User: A tryptophan sits among the aromatic and charged residues of this site on very short patch repair endonuclease. How do substitutions affect a helical minibinder against it?

Target sequence: MTDTVDAATRSRIMAGVGSANTKPELQLRHMMHARGFRYRLHDRSLPGSPDLVFRRYQVACFVHGCFWHQHPGCSKARIPSSRREYWVPKFERNVARDLEVRQALGGDGWRVAIVWECALTQSRVIATVDEFASWLCSDQMAFETPIA

Starting binder: QKKNYAEEDLDIAKEMIEAILKSDDELDPDEYIYPLQEMLRTIRKYMRLYPKNKKVRKKLKKFYKKVKKKLKKAKQ

Modelled complex:
């Protein structure tokens, strides 16, 4: 099969205007599906529009970008040195929003999983999926991936 | 207080994307490469959350192009 599409065009196709999935989230989805787990995507009817919803297990799963959601202790969560007074209030609002979402889901009886993107690197993803699958099959209410 | 989680999440996302787009191109690339990469992924996520909203999708597509251009410059 001959590939006639140049690299820049292929990168745009792979990045996909109109694509609904992120690369770290996609890898998590594929590996969980390969293990026999089934889920729905991006349920806007739930607080925070969880990225994956495993209804059989009553689990709402969020795949959090470490910069966007300010993963505590993570090197990827550094606040930009320029314009800190502009950035800090935005991050504080987003972090407070994340907490409110988790509390609302918990109050409605949902189990909540937080999978940080730093746990989905090539070197870590297999261990992360193993731990998440084990937790999913447990009765524990909360899961959060460790910092690297 | 009455909460519309999806609408508030979208507003926060727009504000954060606009914040990084307003950053000076002369800023330290090492501070901005990962944030820019994450924002491309976040924009795609929100396009997935609003599959039929043409106004939201048009705005998100414009953001995506701008963030991608800024990421390319940061990588030099």
């Amino acid at each position: 099969m001959t590939d006639t599409v140049d690299a820049a065009t292929r990168s745009r196709i792979m990045a996909g205007v109109g694509s609904a999935n992120t690369k770290p989230e996609l890898q998590l989805r594929h590996m969980m599906h390969a293990r026999g787990f089934r889920y729905r995507l991006h349920d806007r009817s739930l607080p925070g529009s969880p990225d994956l919803v495993f209804r059989r297990y009553q689990v709402a799963c969020f795949v959090h970008g470490c910069f966007w959601h300010q993963h505590p202790g993570c090197s990827k969560a550094r606040i930009p040195s320029s314009r800190r007074e502009y950035w800090v209030p935005k991050f504080e609002r987003n972090v407070a929003r994340d907490l409110e979402v988790r509390q609302a889901l918990g109050g409605d009886g949902w189990r909540v999983a937080i999978v940080w993107e730093c746990a989905l690197t090539q070197s870590r993803v297999i261990a992360t999926v193993d731990e998440f699958a084990s937790w999913l099959c447990s009765d524990q209410m909360a899961f959060e991936t460790p910092i690297a | 207080q009455k909460k519309n989680y999806a609408e508030e999440d979208l507003d926060i996302a727009k504000e954060m994307i606009e914040a990084i787009l307003k950053s000076d191109d002369e800023l330290d690339p090492d501070e901005y490469i990962y944030p820019l990469q994450e924002m491309l992924r976040t924009i795609r996520k929100y396009m997935r959350l609003y599959p039929k909203n043409k106004k939201v999708r048009k705005k998100l597509k414009k953001f995506y192009k701008k963030v991608k251009k800024k990421l390319k410059k940061a990588k030099q």

Reply: Every structure and change in binding here is predicted, not measured. Each round substitutes binder residues in the baseline, the best design so far.

User: Does tyrosine in place of Leu49, with glutamine in place of Lys68, bind worse?

Reply: No, predicted binding is about equal, so the baseline stays. On helix 2, the tyrosine still touches target His42 and Ser49, trading packing against Arg44 for a hydrogen bond to Ser49's backbone. Binder position 68, on helix 3, makes no lasting contact either way.

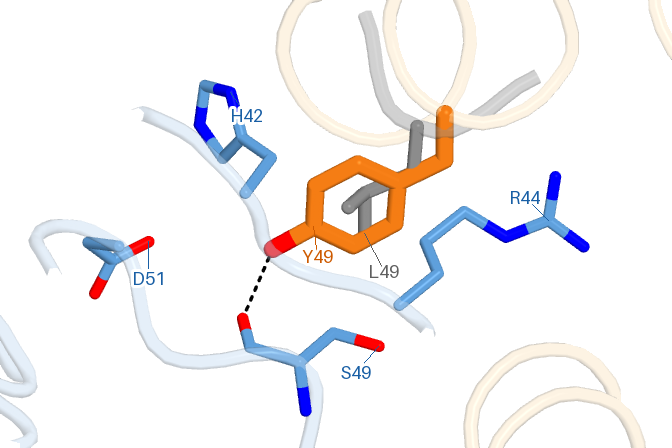
Tyrosine (orange) in place of Leu49 (gray), with target His42, Arg44, Ser49 and Asp51 in blue. In every panel, a dashed line is a polar contact in that particular model; the discussion ignores those that don't recur across predictions.

User: Does isoleucine in place of Glu38, with phenylalanine in place of Tyr50, lose or gain affinity?

Reply: It loses predicted affinity. Glu38, on helix 2, hydrogen-bonds to the backbone of target Cys66, Phe67 and Trp68, which isoleucine's hydrocarbon side chain cannot do. That is the likelier cause, since either ring at loop position 50 rests against target Arg44.

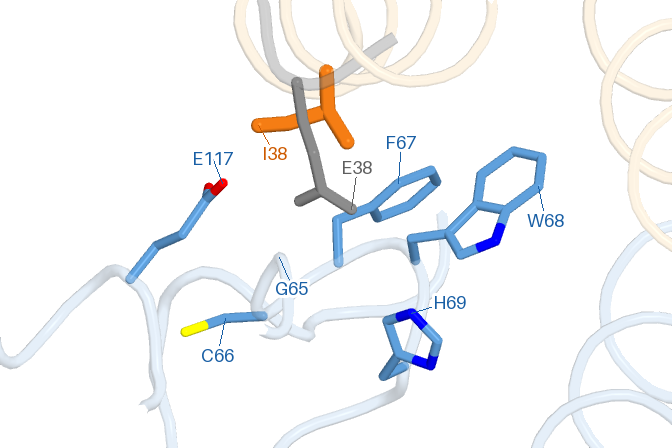
Isoleucine in place of Glu38, near target Cys66, Phe67 and Trp68.

User: Would you keep or drop arginine in place of Tyr5, with alanine in place of Pro35?

Reply: Drop it; modelled binding suffers badly. Tyr5, on helix 1, lies against target Pro47, Arg97, Glu100 and Val101. Arginine holds none of these, and the binder shifts. The alanine, on helix 2, still meets target Phe67.

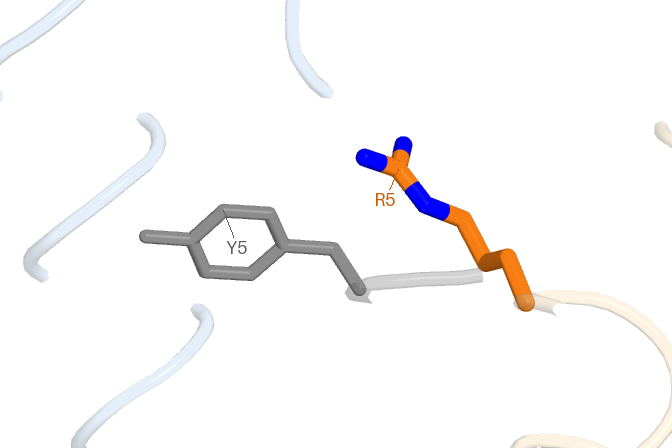
Arginine in place of Tyr5, with the old binder overlaid on the new pose.

User: Is binding worse with proline in place of Asn4 and alanine in place of Arg44?

Reply: No, it is computed to be similar, and the baseline stands. Binder Asn4, in a loop, and Arg44, on helix 2, only graze the target, so there is probably little to lose.

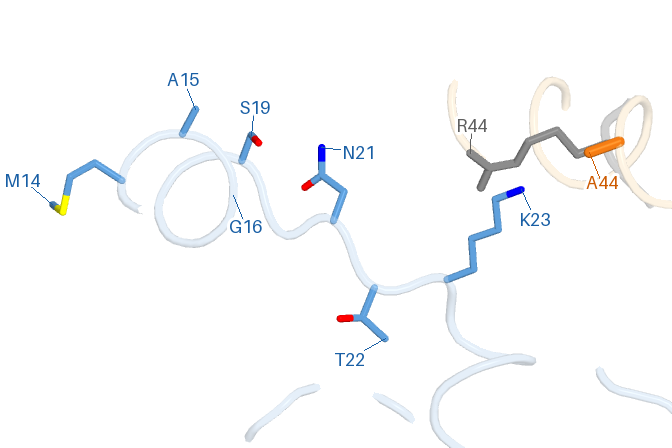
Alanine in place of binder Arg44, near target Thr22 and Lys23.

User: Does affinity rise or fall with methionine in place of Ala13 and isoleucine in place of Glu38?

Reply: Predicted affinity falls sharply. Position 13, on helix 1, still touches target Trp68, while isoleucine again forfeits the backbone hydrogen bonds. Methionine's bulk may add to the damage, though it is never tested alone.

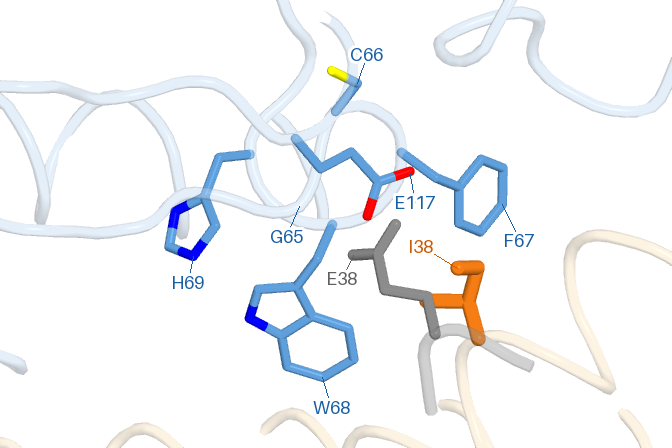
Isoleucine in place of Glu38, near target Phe67, Trp68 and Glu117.

User: Keep or drop threonine in place of Asp9, with glutamine in place of Glu31?

Reply: Drop it; expected binding weakens. On helix 1, threonine reaches target Trp68 but reduces a salt bridge with Arg97 to a hydrogen bond. On helix 2, glutamine loses the hydrogen bonds to target Ser81. The binder moves, and either substitution could be responsible.

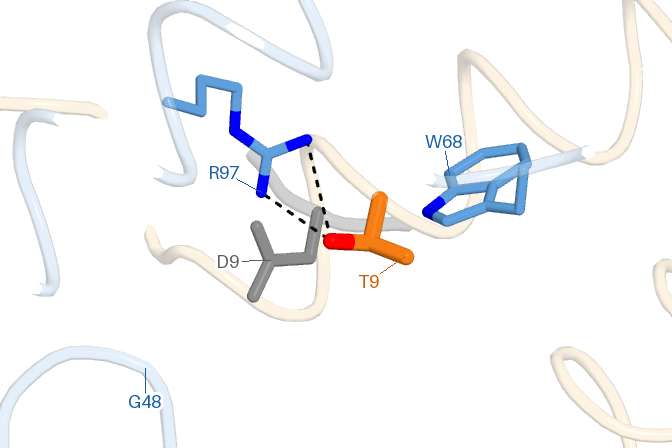
Threonine in place of Asp9, near target Gly48, Trp68 and Arg97.

User: Does arginine in place of Tyr5, with histidine in place of Met16, bind worse?

Reply: Yes, far worse in the prediction, with an altered pose. Histidine, on helix 1, retains contact with target Trp68, but arginine only brushes target Gly48 and Arg97. Both rounds with this arginine suggest that a positive charge beside Arg97 replaces the ring poorly.

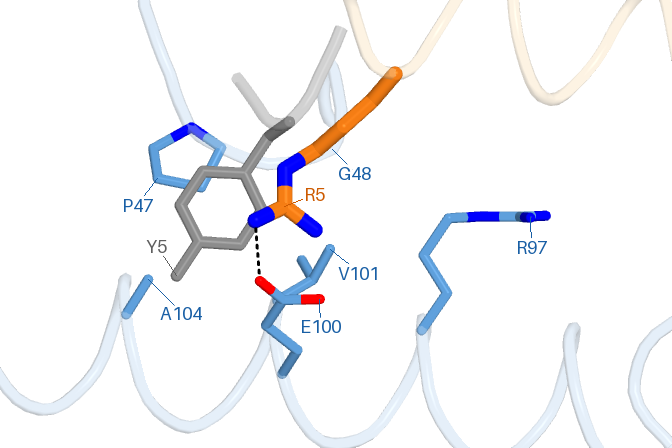
Arginine in place of Tyr5, near target Pro47, Arg97 and Glu100.

User: Is affinity lost or gained with glycine in place of Ala6 and threonine in place of Glu8?

Reply: Neither, as modelled, so the baseline remains. On helix 1, Ala6 hardly reaches the target, and Glu8's packing and salt bridge with target Arg97 disappear at no evident cost.

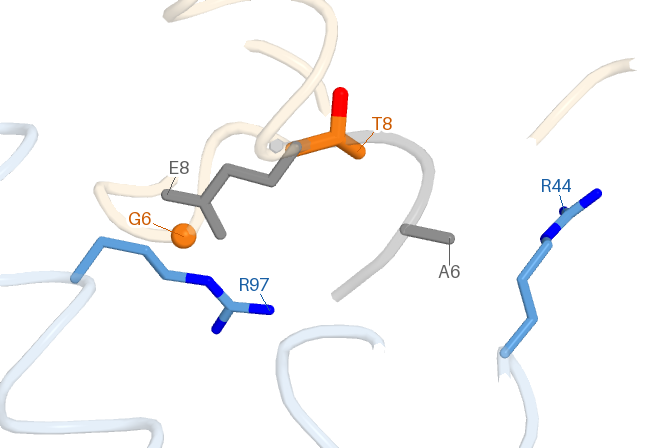
Threonine in place of Glu8 and glycine in place of Ala6, near target Arg44 and Arg97.

User: Would you keep aspartate in place of Met16, with tyrosine in place of Arg48?

Reply: Keep it; predicted binding improves, making this the baseline. Aspartate gives up target Phe91 but stays against Trp68, adding a salt bridge to Lys90 and a hydrogen bond to Asn94. On helix 2, tyrosine lies against target Leu41 and His42, losing a salt bridge to Glu25 but removing a positive charge near Arg29. Better charge matching at either position may explain the gain.

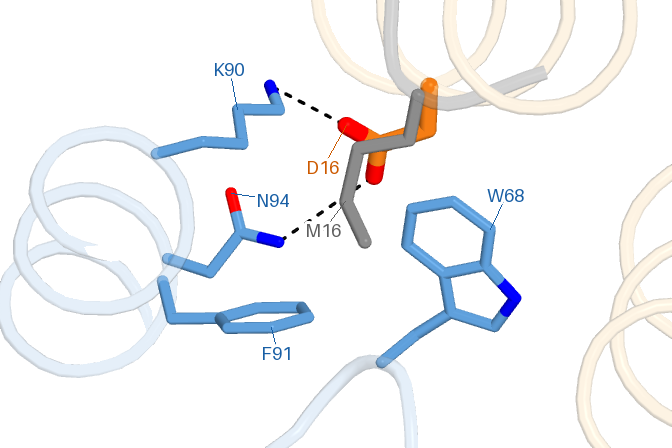
Aspartate in place of Met16, near target Trp68, Lys90, Phe91 and Asn94.

User: Is binding worse with histidine in place of Tyr48 and isoleucine in place of Leu49?

Reply: No, about equal by prediction, and the baseline holds. Histidine only skims target His42, while isoleucine preserves packing against target His42 and Arg44. The tyrosine's fuller contact seems dispensable.

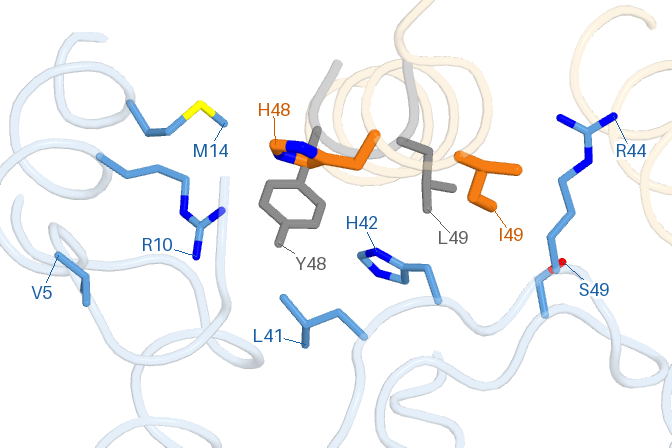
Isoleucine in place of Leu49 and histidine in place of Tyr48, near target Leu41, His42 and Arg44.

User: Does glutamate in place of Asp30, with tryptophan in place of Lys45, lose or gain affinity?

Reply: It loses a great deal of computed affinity. Both sit on helix 2, where Asp30 scarcely meets the target. Lys45 pairs with target Asp51 and hydrogen-bonds to Ser49's backbone. Tryptophan instead leans on target Lys23 and Glu25, and the binder shifts, plausibly for want of that charge pair.

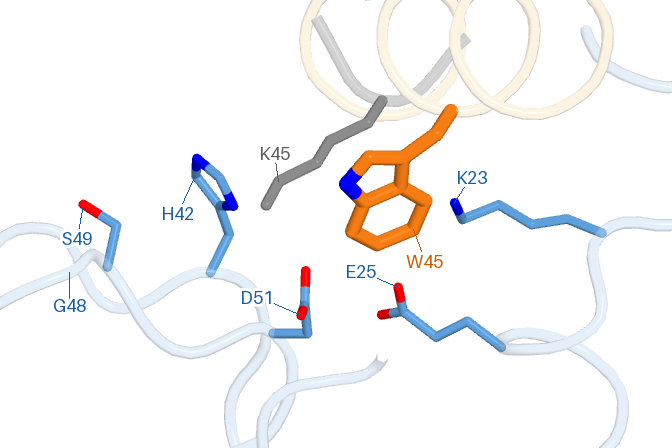
Tryptophan in place of Lys45, near target Lys23, Glu25 and Asp51.

User: Keep or drop glycine in place of Glu8, with tyrosine in place of Arg44?

Reply: Drop it; modelled binding is much weaker. Tyrosine gains packing against target Val17 and Thr22, while glycine loses the bridge to target Arg97. Threonine loses that bridge harmlessly, so glycine's flexibility in a helix or tyrosine's bulk may matter more.

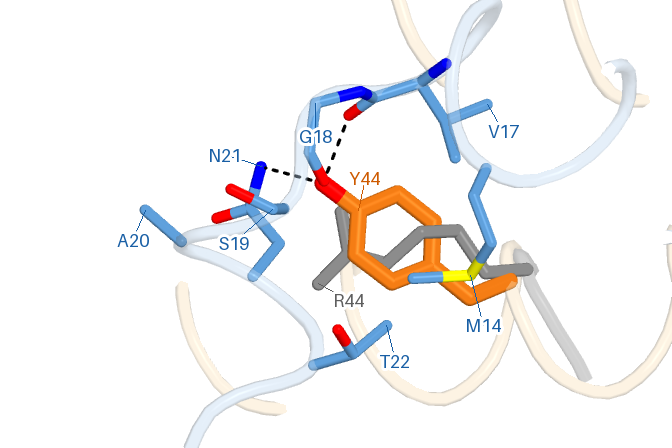
Tyrosine in place of binder Arg44, near target Val17 and Thr22.

User: Does leucine in place of Glu8, with phenylalanine in place of Tyr48, bind worse?

Reply: Yes, predicted binding is far worse. Target Arg97 loses its bridge to binder Glu8 and its hydrogen bond with binder Tyr5. Phenylalanine touches target Val5 and Leu41. Both positions tolerate other substitutions, so the contacts don't fully explain this, though Glu8 may matter more in this baseline.

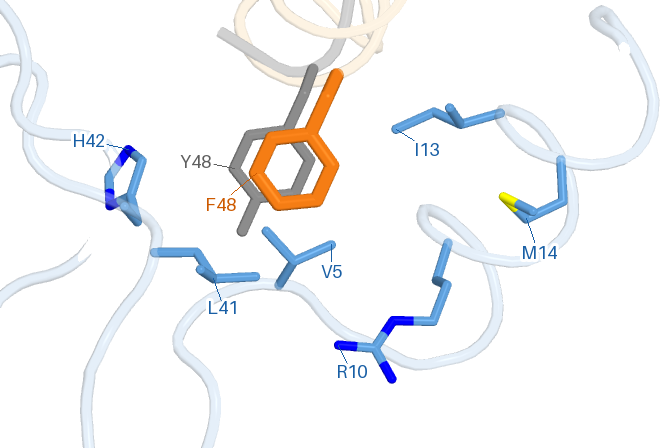
Phenylalanine in place of Tyr48, near target Val5, Leu41 and His42.

User: Does affinity rise or fall with leucine in place of Tyr48 and glutamine in place of Tyr64?

Reply: Expected affinity stays about level, leaving the baseline unchanged. Leucine only grazes target His42, again suggesting the ring is optional. Binder position 64, on helix 3, has no stable contact before or after.

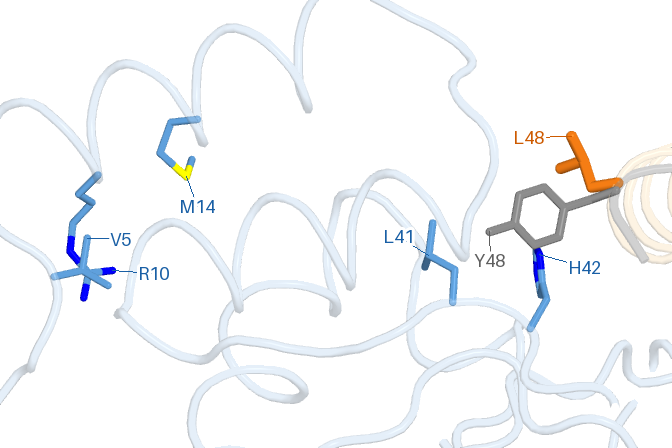
Leucine in place of Tyr48, near target Leu41 and His42.

User: Would you keep serine in place of Pro35, with lysine in place of Arg41?

Reply: Drop it; computed binding suffers greatly. On helix 2, serine leaves target Phe67 and rests on Trp68, while lysine pairs with target Asp51 instead of Glu117. The binder repositions, so preserving the charge is apparently not enough in this pair.

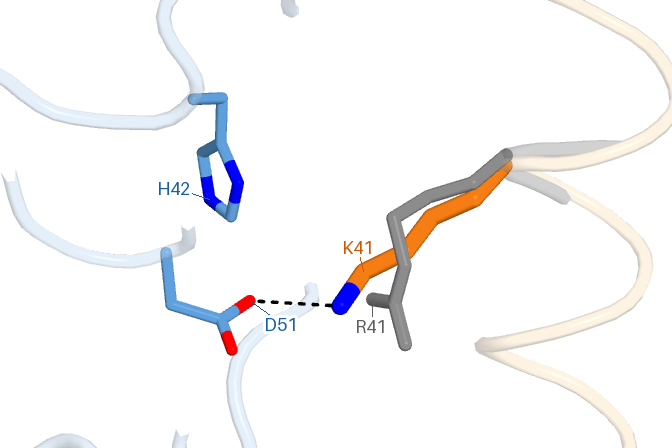
Lysine in place of Arg41, near target His42 and Asp51, with the old binder overlaid on the new pose.

User: Is binding worse with methionine in place of Ile12 and leucine in place of Ala19?

Reply: No, it is predicted to be better, and this becomes the baseline. On helix 1, methionine keeps target Arg97, adding Arg93 and a backbone hydrogen bond with Lys90. Leucine keeps target Tyr86 and Trp87 and adds Lys90. Longer nonpolar side chains probably cover these rings and the basic residues' carbon stems better, though neither substitution can be credited alone.

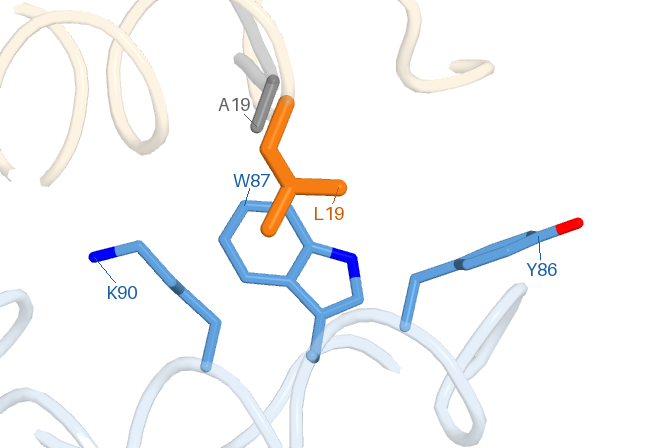
Leucine in place of Ala19, near target Tyr86, Trp87 and Lys90.

User: Is affinity lost or gained with valine in place of Asp9 and asparagine in place of Arg41?

Reply: Much predicted affinity is lost. Asp9's salt bridge to target Arg97 and Arg41's to target Glu117 both vanish, and the binder shifts. The neutral replacements probably remove an anchor from each of the two helices.

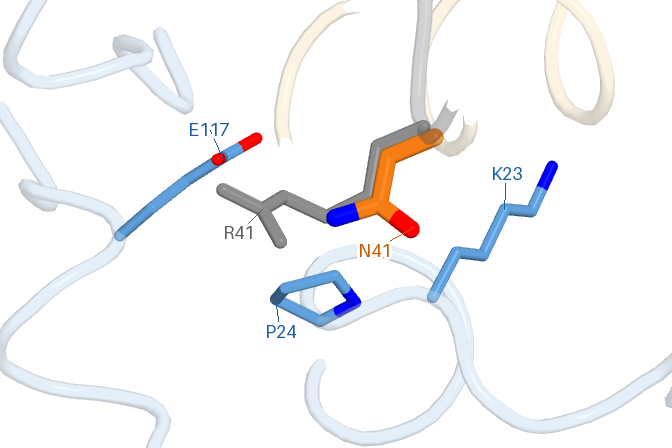
Asparagine in place of Arg41, near target Lys23, Pro24 and Glu117, with the old binder overlaid on the new pose.

User: Which design comes out best?

Reply: The one carrying Met12, Asp16, Leu19 and Tyr48. It is predicted to bind far better than the start, with a confidently modelled interface.

Final binder: QKKNYAEEDLDMAKEDIELILKSDDELDPDEYIYPLQEMLRTIRKYMYLYPKNKKVRKKLKKFYKKVKKKLKKAKQ

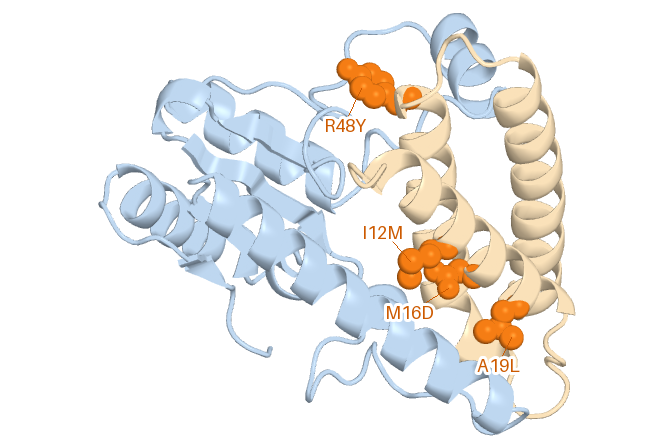
The final complex, with the target pale blue, the binder pale orange and the substituted side chains as orange spheres.

User: What does this target want from a binder?

Reply: On helix 1, the predictions favor aromatic Tyr5 against target Pro47 and Val101, acids at binder positions 8, 9 and 16 facing target Arg97 and Lys90, and longer nonpolar side chains at 12 and 19. On helix 2, they favor Glu38 bonding to the backbone around target Trp68, Pro35 against target Phe67, and basic Arg41 and Lys45 paired with target Glu117 and Asp51. Binder positions 48 and 49 accept some variety.

Because substitutions come in pairs, each position's role is an inference. The predictions argue against arginine at 5, isoleucine at 38, tryptophan at 45, and disturbing the salt bridges at 9 and 41.